The target is an Asp23/Gls24 family envelope stress response protein from Streptosporangiaceae.

Target sequence: MPAKTPAHEIADRVRQCPDVEGLSGGPFGVVATYLPGETVPGVAIRDDEVEISIVAKAGRPLPEIAGEVREAIKELTGGRAVNIHIGGLK

Starting binder sequence: GVIRPWVIEFEYDGRRYTLTLQVRDGDDEVYLFAVLPNGERTIVYLGDDKDWTRVALKHALEFVEYYLERFGLDDDEVLDRARELVERAFEANR

Computed backbone of the complex, before any changes:
């Protein structure tokens, strides 16, 4: 029985947030999870943090968008800090 | 590299907030780093517009107001003082 990987599940939750246009690799191109035969851009799960990199839609204050992303994934992070990069606006 | 970081630190009710504005020389790319008291960060690419100080000030004020409200520190006097601190920091580092 395949469950989603943690990275895929986090990515799906982030994509469902209002005003998230999409996930991206971040300012240095390094926010990603590498899996066999694929990459999940914009999600990196490390020992002490989860890093999320998004492109946000214009309109709402950026800290509200960031807070909603953190809330959307909080039960998926294993108590890790959630660090967010917003790399653009659409 | 980072050439002109502007750092705004303030403390209210035992909680410390840090906003850092970084400008990368050569590309004029501007980033805002907002660090919460629990250490979590939000980093925002603010662009390479030559009028970057106006854009950066707008977003810095958004982050200050959001965090003060989120932590229940948002009476009018506190918000007015916080806005003054942000505005003066940007003027002093222009």
């Amino acid at each position: 029985m395949p469950a989603k990987t943690p990275a895929h599940e986090i990515a799906d939750r982030v994509r469902q947030c209002p005003d998230v246009e999409g996930l991206s690799g971040g300012p240095f191109g390094v926010v990603a999870t590498y899996l066999p035969g694929e990459t999940v851009p914009g999600v990196a799960i490390r020992d002490d943090e989860v890093e999320i990199s998004i492109v946000a839609k214009a309109g709402r204050p950026l800290p509200e968008i960031a807070g909603e992303v953190r809330e959307a994934i909080k039960e998926l992070t294993g108590g890790r800090a959630v660090n967010i990069h917003i790399g653009g606006l659409k | 590299g980072v050439i002109r970081p502007w750092v705004i630190e303030f403390e209210y009710d035992g909680r410390r907030y840090t906003l850092t504005l970084q400008v990368r020389d050569g590309d004029d790319e501007v980033y805002l780093f907002a660090v919460l008291p629990n250490g979590e960060r939000t980093i925002v690419y603010l662009g390479d517009d030559k009028d970057w100080t106006r854009v950066a000030l707008k977003h810095a004020l958004e982050f200050v107001e959001y965090y003060l409200e989120r932590f229940g520190l948002d009476d009018d006097e506190v918000l007015d003082r916080a806005r003054e601190l942000v505005e003066r920091a940007f003027e002093a580092n222009r």

All structures and outcomes described here are computed predictions, not experimental measurements.

## Trial 1: Positions 40, 62 and 63

Glu40Asp/Glu62Asp/Phe63Tyr may render the binder far less potent than the parent sequence, the best design so far. In the parent, binder Glu40, on strand 4, forms a salt bridge with target Arg70. On helix 1, binder Glu62 rests against target Pro61 and Pro63, and Phe63 against target Leu62 and Pro63. The edits shorten both acids and bring a hydroxyl to a nonpolar patch, but the variant has no reliable docked structure to show which change matters.

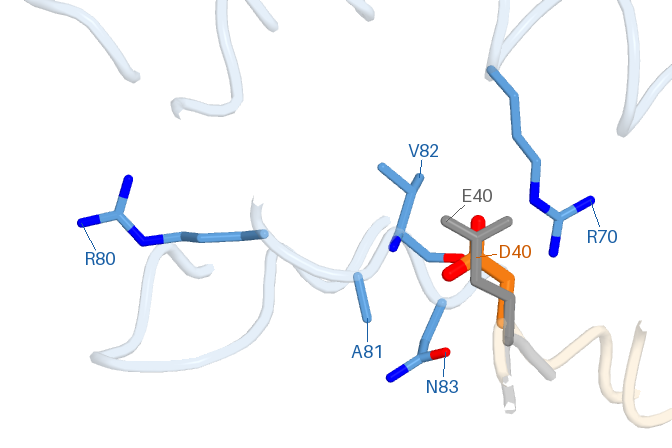
Glu40Asp near target Arg70 and Val82, with the old side chain gray, the new one orange and target residues blue. Only one of the repeated predictions is pictured each time, with dashes for its possible hydrogen bonds; the text follows the consensus of the predictions, so the two can differ.

## Trial 2: Positions 41, 42 and 44

Assuming the binder acquires Arg41Met/Thr42Met/Val44Ala, the complex is predicted to be much less stable. All three edits lie on strand 4, where Arg41 forms a salt bridge with target Glu49, Thr42 hydrogen-bonds to target Arg70, and Val44 touches target Leu62 and Ile86. Methionine offers neither a charge nor a hydroxyl, and alanine covers less hydrophobic surface. Any of these losses could contribute, as the variant cannot be placed with confidence.

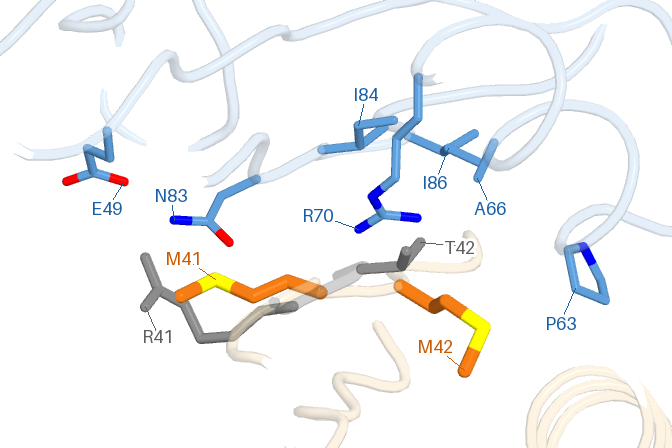
Arg41Met/Thr42Met overlaid on the parent's pose, near target Glu49, Arg70 and Asn83.

## Trial 3: Positions 41 and 59

The Arg41Asn/His59Lys edits reduce predicted affinity for the target. Binder Asn41 keeps the backbone hydrogen bonds to target Arg70, Asn83 and Ile84, but the short, neutral amide loses the salt bridge to Glu49. On helix 1, Lys59 touches target Leu62 as histidine does. The missing charge pair is the likelier cause, although lysine may also be a poor neighbor for leucine.

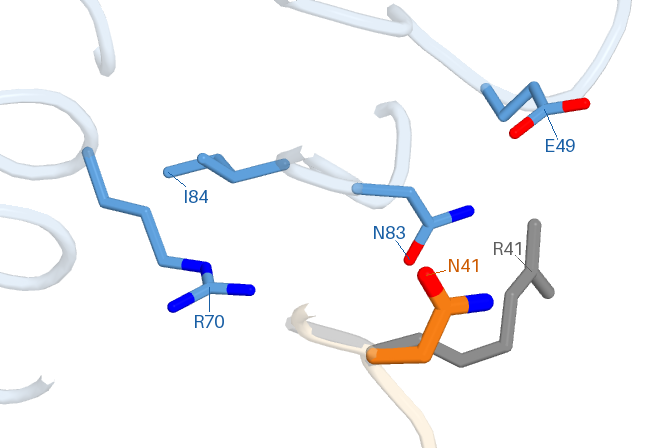
Arg41Asn with target Glu49, Arg70, Asn83 and Ile84.

## Trial 4: Positions 40 and 41

The binder with Glu40Asp/Arg41Tyr is predicted to underperform the parent sequence by a wide margin. The parent presents an acid to target Arg70 and a base to target Glu49. Aspartate keeps the first charge on a shorter arm, while tyrosine replaces the second with a bulky, neutral ring. No dependable complex emerges, so weakened charge pairing remains an inference.

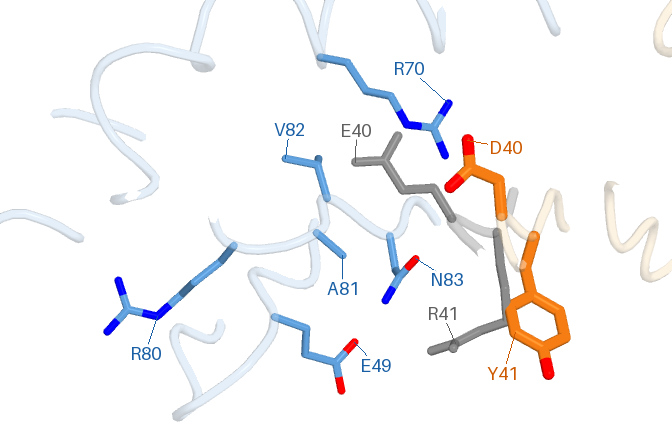
Glu40Asp/Arg41Tyr overlaid on the parent's pose, near target Glu49 and Arg70.

## Trial 5: Positions 40 and 41 again

Glu40Lys/Arg41Met may render the binder far less potent at binding the target. Lysine puts a positive charge where glutamate pairs with target Arg70, and methionine leaves target Glu49 without its partner. The binding mode becomes uncertain, plausibly because neither salt bridge can form and like charges would now repel.

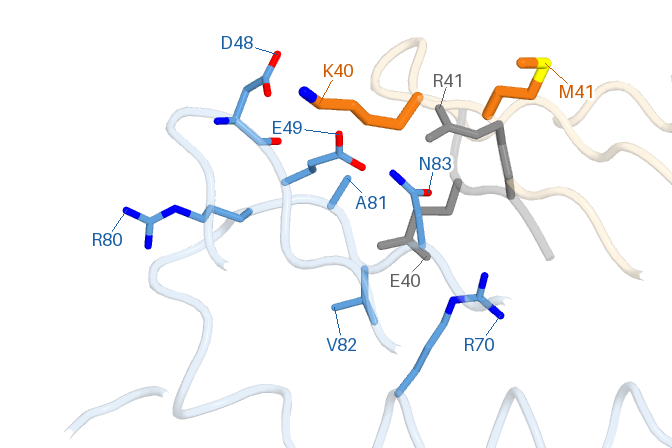
Glu40Lys/Arg41Met overlaid on the parent's pose, near target Asp48, Glu49 and Arg70.

## Trial 6: Positions 37 and 43

Assuming the binder acquires Pro37Ala/Ile43Thr, the complex is predicted to be more stable. Position 37 lies in a binder loop and makes no lasting target contact with either residue. Thr43 keeps isoleucine's backbone hydrogen bonds to target Ile84 and Ile86, though it loses contact with His85 in this model. Nearby, binder Arg41 gains a salt bridge to target Glu51, while Glu40 lets go of target Ala81 and Val82.

Threonine is branched like isoleucine and suits a strand, and its polarity may fit better beside histidine. The loop edit could also be responsible. Both edits are carried into the new parent sequence.

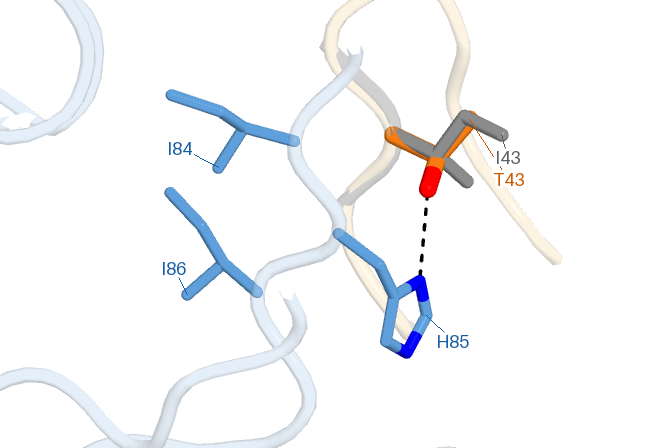
Ile43Thr alongside target Ile84, His85 and Ile86.

## Trial 7: Positions 44, 45 and 59

The Val44Ala/Tyr45Gln/His59Phe edits sharply reduce predicted affinity. Binder Ala44 only grazes target Leu62 and Ile86, against which valine sits snugly. Gln45 preserves tyrosine's backbone hydrogen bonding to target Ile86 and its contact with Gly87, and Phe59 still meets target Leu62. Thinner hydrophobic packing at position 44 is the most visible explanation, though it is not tested alone.

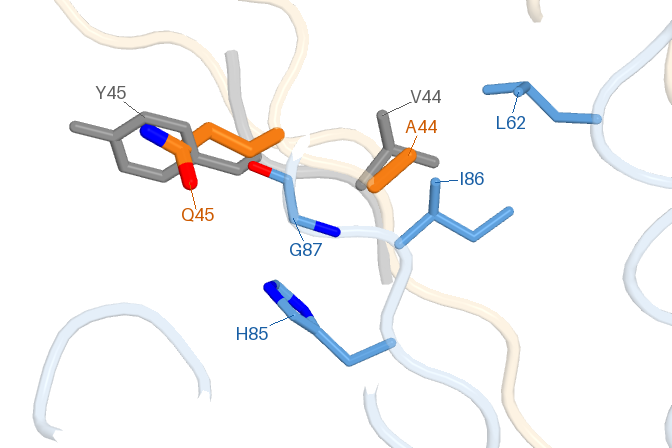
Val44Ala/Tyr45Gln with target Leu62, His85, Ile86 and Gly87.

## Trial 8: Positions 32, 45 and 62

The binder with Leu32Ile/Tyr45His/Glu62Asp is predicted to roughly match the parent sequence, which stays in place. Position 32, on strand 3, has no persistent target contact. Binder His45 reproduces tyrosine's contacts with target Ile86 and Gly87, and Asp62 still lies against target Pro61 and Pro63. A smaller ring and a shorter acid thus appear acceptable here.

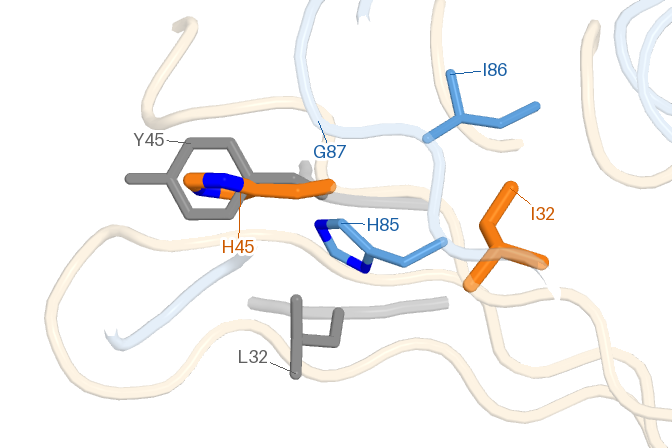
Leu32Ile/Tyr45His with target His85, Ile86 and Gly87.

## Trial 9: Positions 39 and 62

Gly39Ala/Glu62Asp may render the binder far less potent than the parent sequence, and no trustworthy docked structure results. Binder Gly39, at the start of strand 4, just brushes target Asn83. Because the same parent tolerates Glu62Asp in trial 8, suspicion falls on alanine. Its methyl group might crowd the site or disfavor a backbone conformation that glycine adopts easily.

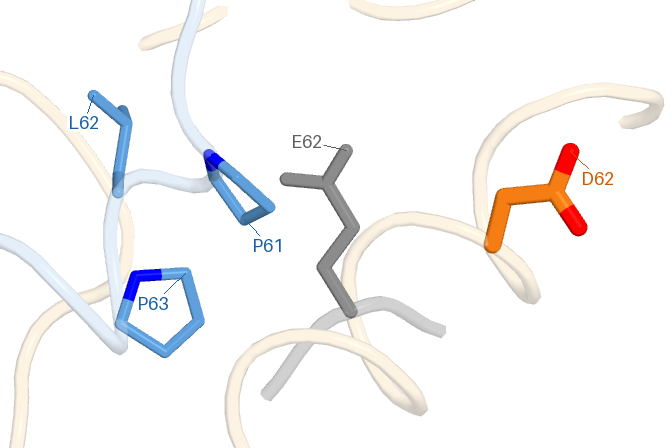
Glu62Asp overlaid on the parent's pose, near target Pro61, Leu62 and Pro63.

## Trial 10: Positions 40, 59 and 62

Assuming the binder acquires Glu40Ala/His59Phe/Glu62Ala, the complex is expected to be much less stable. The alanines remove the charge that pairs with target Arg70 and most of the side chain that covers target Pro61 and Pro63. Phenylalanine might seem a good partner for target Leu62, yet it also appears in the large decline of trial 7. With the variant's placement unresolved, these effects cannot be separated.

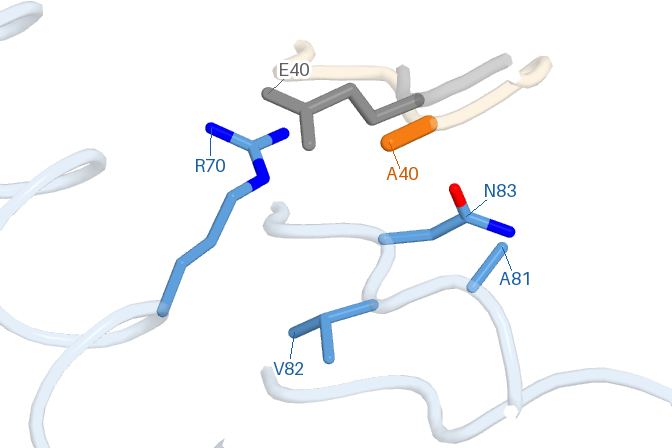
Glu40Ala near target Arg70, Ala81, Val82 and Asn83.

## Trial 11: Positions 22, 40 and 45

The Gln22Glu/Glu40Asp/Tyr45Ser edits lower predicted affinity. Position 22, on strand 2, makes no steady contact. Binder Asp40 keeps the salt bridge to target Arg70, so the shorter acid can reach it. Ser45 retains backbone bonding to target Ile86 and adds a hydrogen bond to His85, but loses tyrosine's contact with Gly87. Binder Arg41 gains a backbone hydrogen bond to target Val82 and gives up its bridge to Glu51. The new hydrogen bonds may not make up for the surface a ring covers.

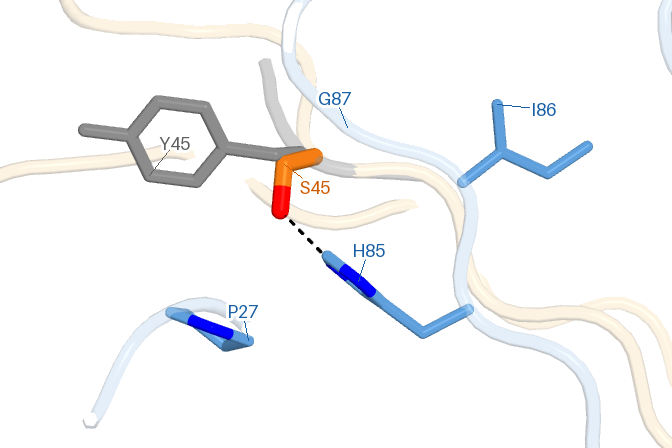
Tyr45Ser with target Pro27, His85, Ile86 and Gly87.

## Trial 12: Positions 43, 62 and 63

The binder with Thr43His/Glu62Leu/Phe63Trp is predicted to fall far short of the parent sequence. Histidine replaces a strand-favoring residue whose backbone pairs with target Ile84 and Ile86. Leucine removes the acid beside target Pro61 and Pro63, and tryptophan enlarges the ring against that same Pro63. Crowding is possible, but the modelled complex is too uncertain to confirm it.

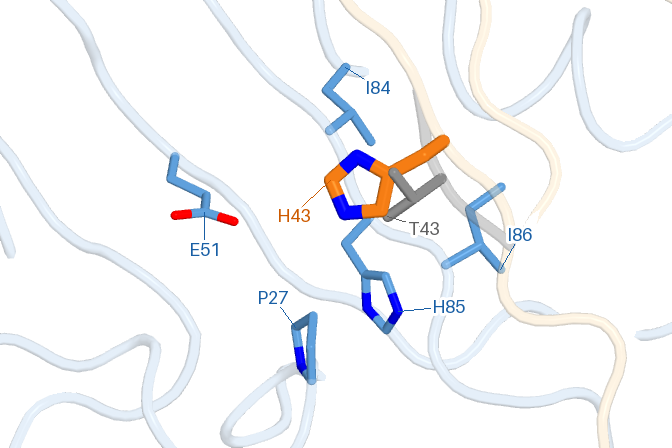
Thr43His near target Glu51, Ile84, His85 and Ile86.

## Trial 13: Positions 40, 44 and 62

Glu40Gly/Val44Ile/Glu62Lys may render the binder far less potent at binding the target. Glycine removes the acid facing target Arg70 and can loosen a strand. Isoleucine adds bulk against target Leu62 and Ile86, and lysine reverses the charge beside target Pro61 and Pro63. No convincing binding mode is found, so the conservative Val44Ile edit cannot be judged apart from its drastic companions.

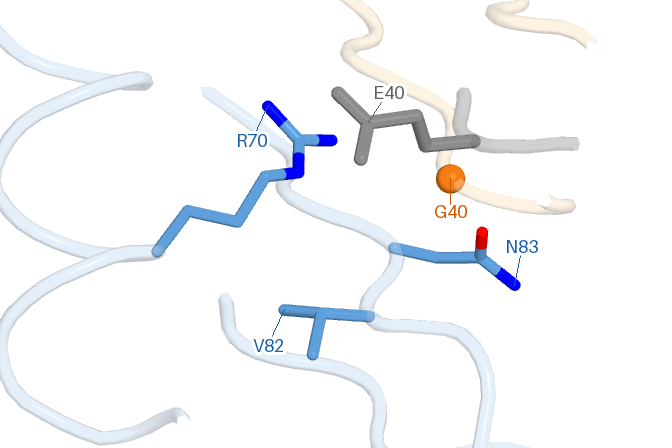
Glu40Gly near target Arg70, Val82 and Asn83.

## Trial 14: Positions 5, 17 and 91

Assuming the binder acquires Pro5Arg/Tyr17Leu/Glu91Ala, the complex is predicted to be more stable. These positions lie on strand 1, strand 2 and helix 2, and none holds a steady target contact before or after. Binder Arg41 even loses its bridge to target Glu51, which therefore seems dispensable.

The contacts do not explain the gain. The binder's own fold may benefit, since replacing proline restores a backbone hydrogen-bond donor in a strand and alanine favors helices. All three edits enter the parent sequence.

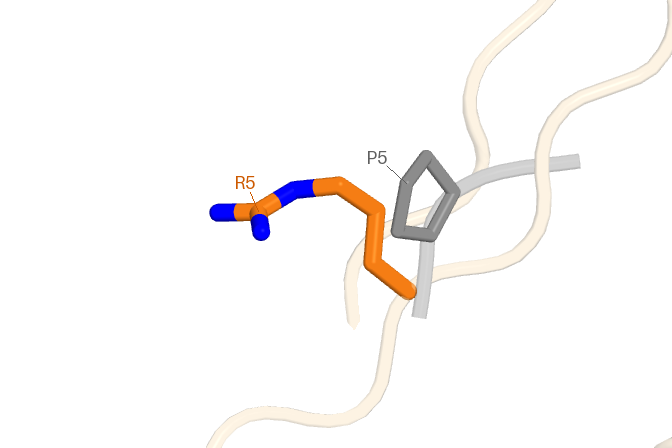
Pro5Arg with the earlier binder overlaid on the variant's pose and no target residue close enough to draw.

## Trial 15: Positions 47 and 92

The Gly47Pro/Ala92Lys edits reduce predicted affinity. Neither position, on strand 4 and helix 2 respectively, steadily touches the target, yet the interface shifts. Binder Val44 loses contact with target Ile86 and Phe63 with target Leu62, while Thr42 gains contact with target Ile84. Proline's rigid backbone may distort the binding strand, although a contribution from lysine cannot be excluded.

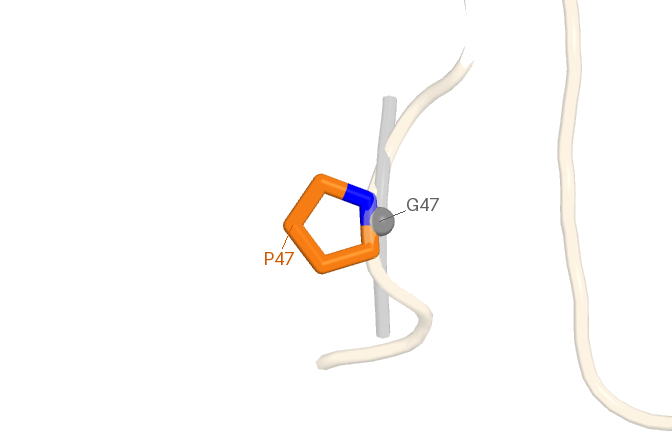
Gly47Pro, with no target residue close enough to draw.

## Trial 16: Positions 47, 59 and 62

The binder with Gly47Pro/His59Arg/Glu62Gln is predicted to underperform the parent sequence greatly. Binder Arg59 still touches target Leu62. Gln62 stays against target Pro61 and Pro63 but lacks the hydrogen bond that this parent's glutamate makes to the backbone of target Leu62. Binder Phe63 again loses contact with that leucine, pointing to the shared Gly47Pro edit. The steeper decline may reflect the missing hydrogen bond or the added positive charge.

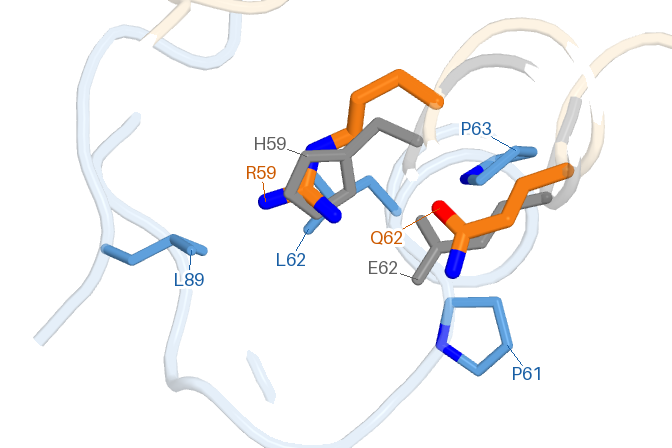
His59Arg/Glu62Gln with target Pro61, Leu62, Pro63 and Leu89.

## The resulting design

The best design comes from trial 14 and carries Pro5Arg/Tyr17Leu/Pro37Ala/Ile43Thr/Glu91Ala. Its interface is modelled with confidence, and it is predicted to bind far better than the starting binder.

Final binder sequence: GVIRRWVIEFEYDGRRLTLTLQVRDGDDEVYLFAVLANGERTTVYLGDDKDWTRVALKHALEFVEYYLERFGLDDDEVLDRARELVERAFAANR

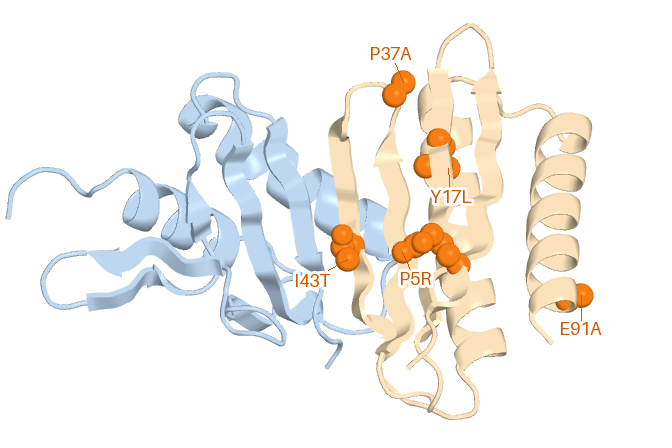
The final complex, with the target pale blue, the binder pale orange and side chains that differ from the start as orange spheres.

## What the target wants

The predictions favor a binder strand that pairs with target Ile84 and Ile86 through the backbones of positions 41, 43 and 45. Along this strand, they favor glutamate at 40 and threonine at 42 for target Arg70, arginine at 41 for target Glu49, and a compact, branched residue such as threonine at 43 beside target His85. Valine at 44 covers target Leu62 and Ile86, and a tyrosine or histidine ring at 45 covers target Gly87.

Binder helix 1 completes the interface with His59 and Phe63 against target Leu62, an acid at 62 beside target Pro61 and Pro63, and Tyr66, never varied, against target Pro63 and Glu64.

The predictions disfavor removing or reversing the charges at binder positions 40, 41 and 62, shrinking Val44, replacing His59, enlarging Phe63, and restricting the glycines at 39 and 47. Each caution rests on edits made in combination. The favored changes mostly lie away from the target, which suggests preserving the contact residues while refining the fold that presents them.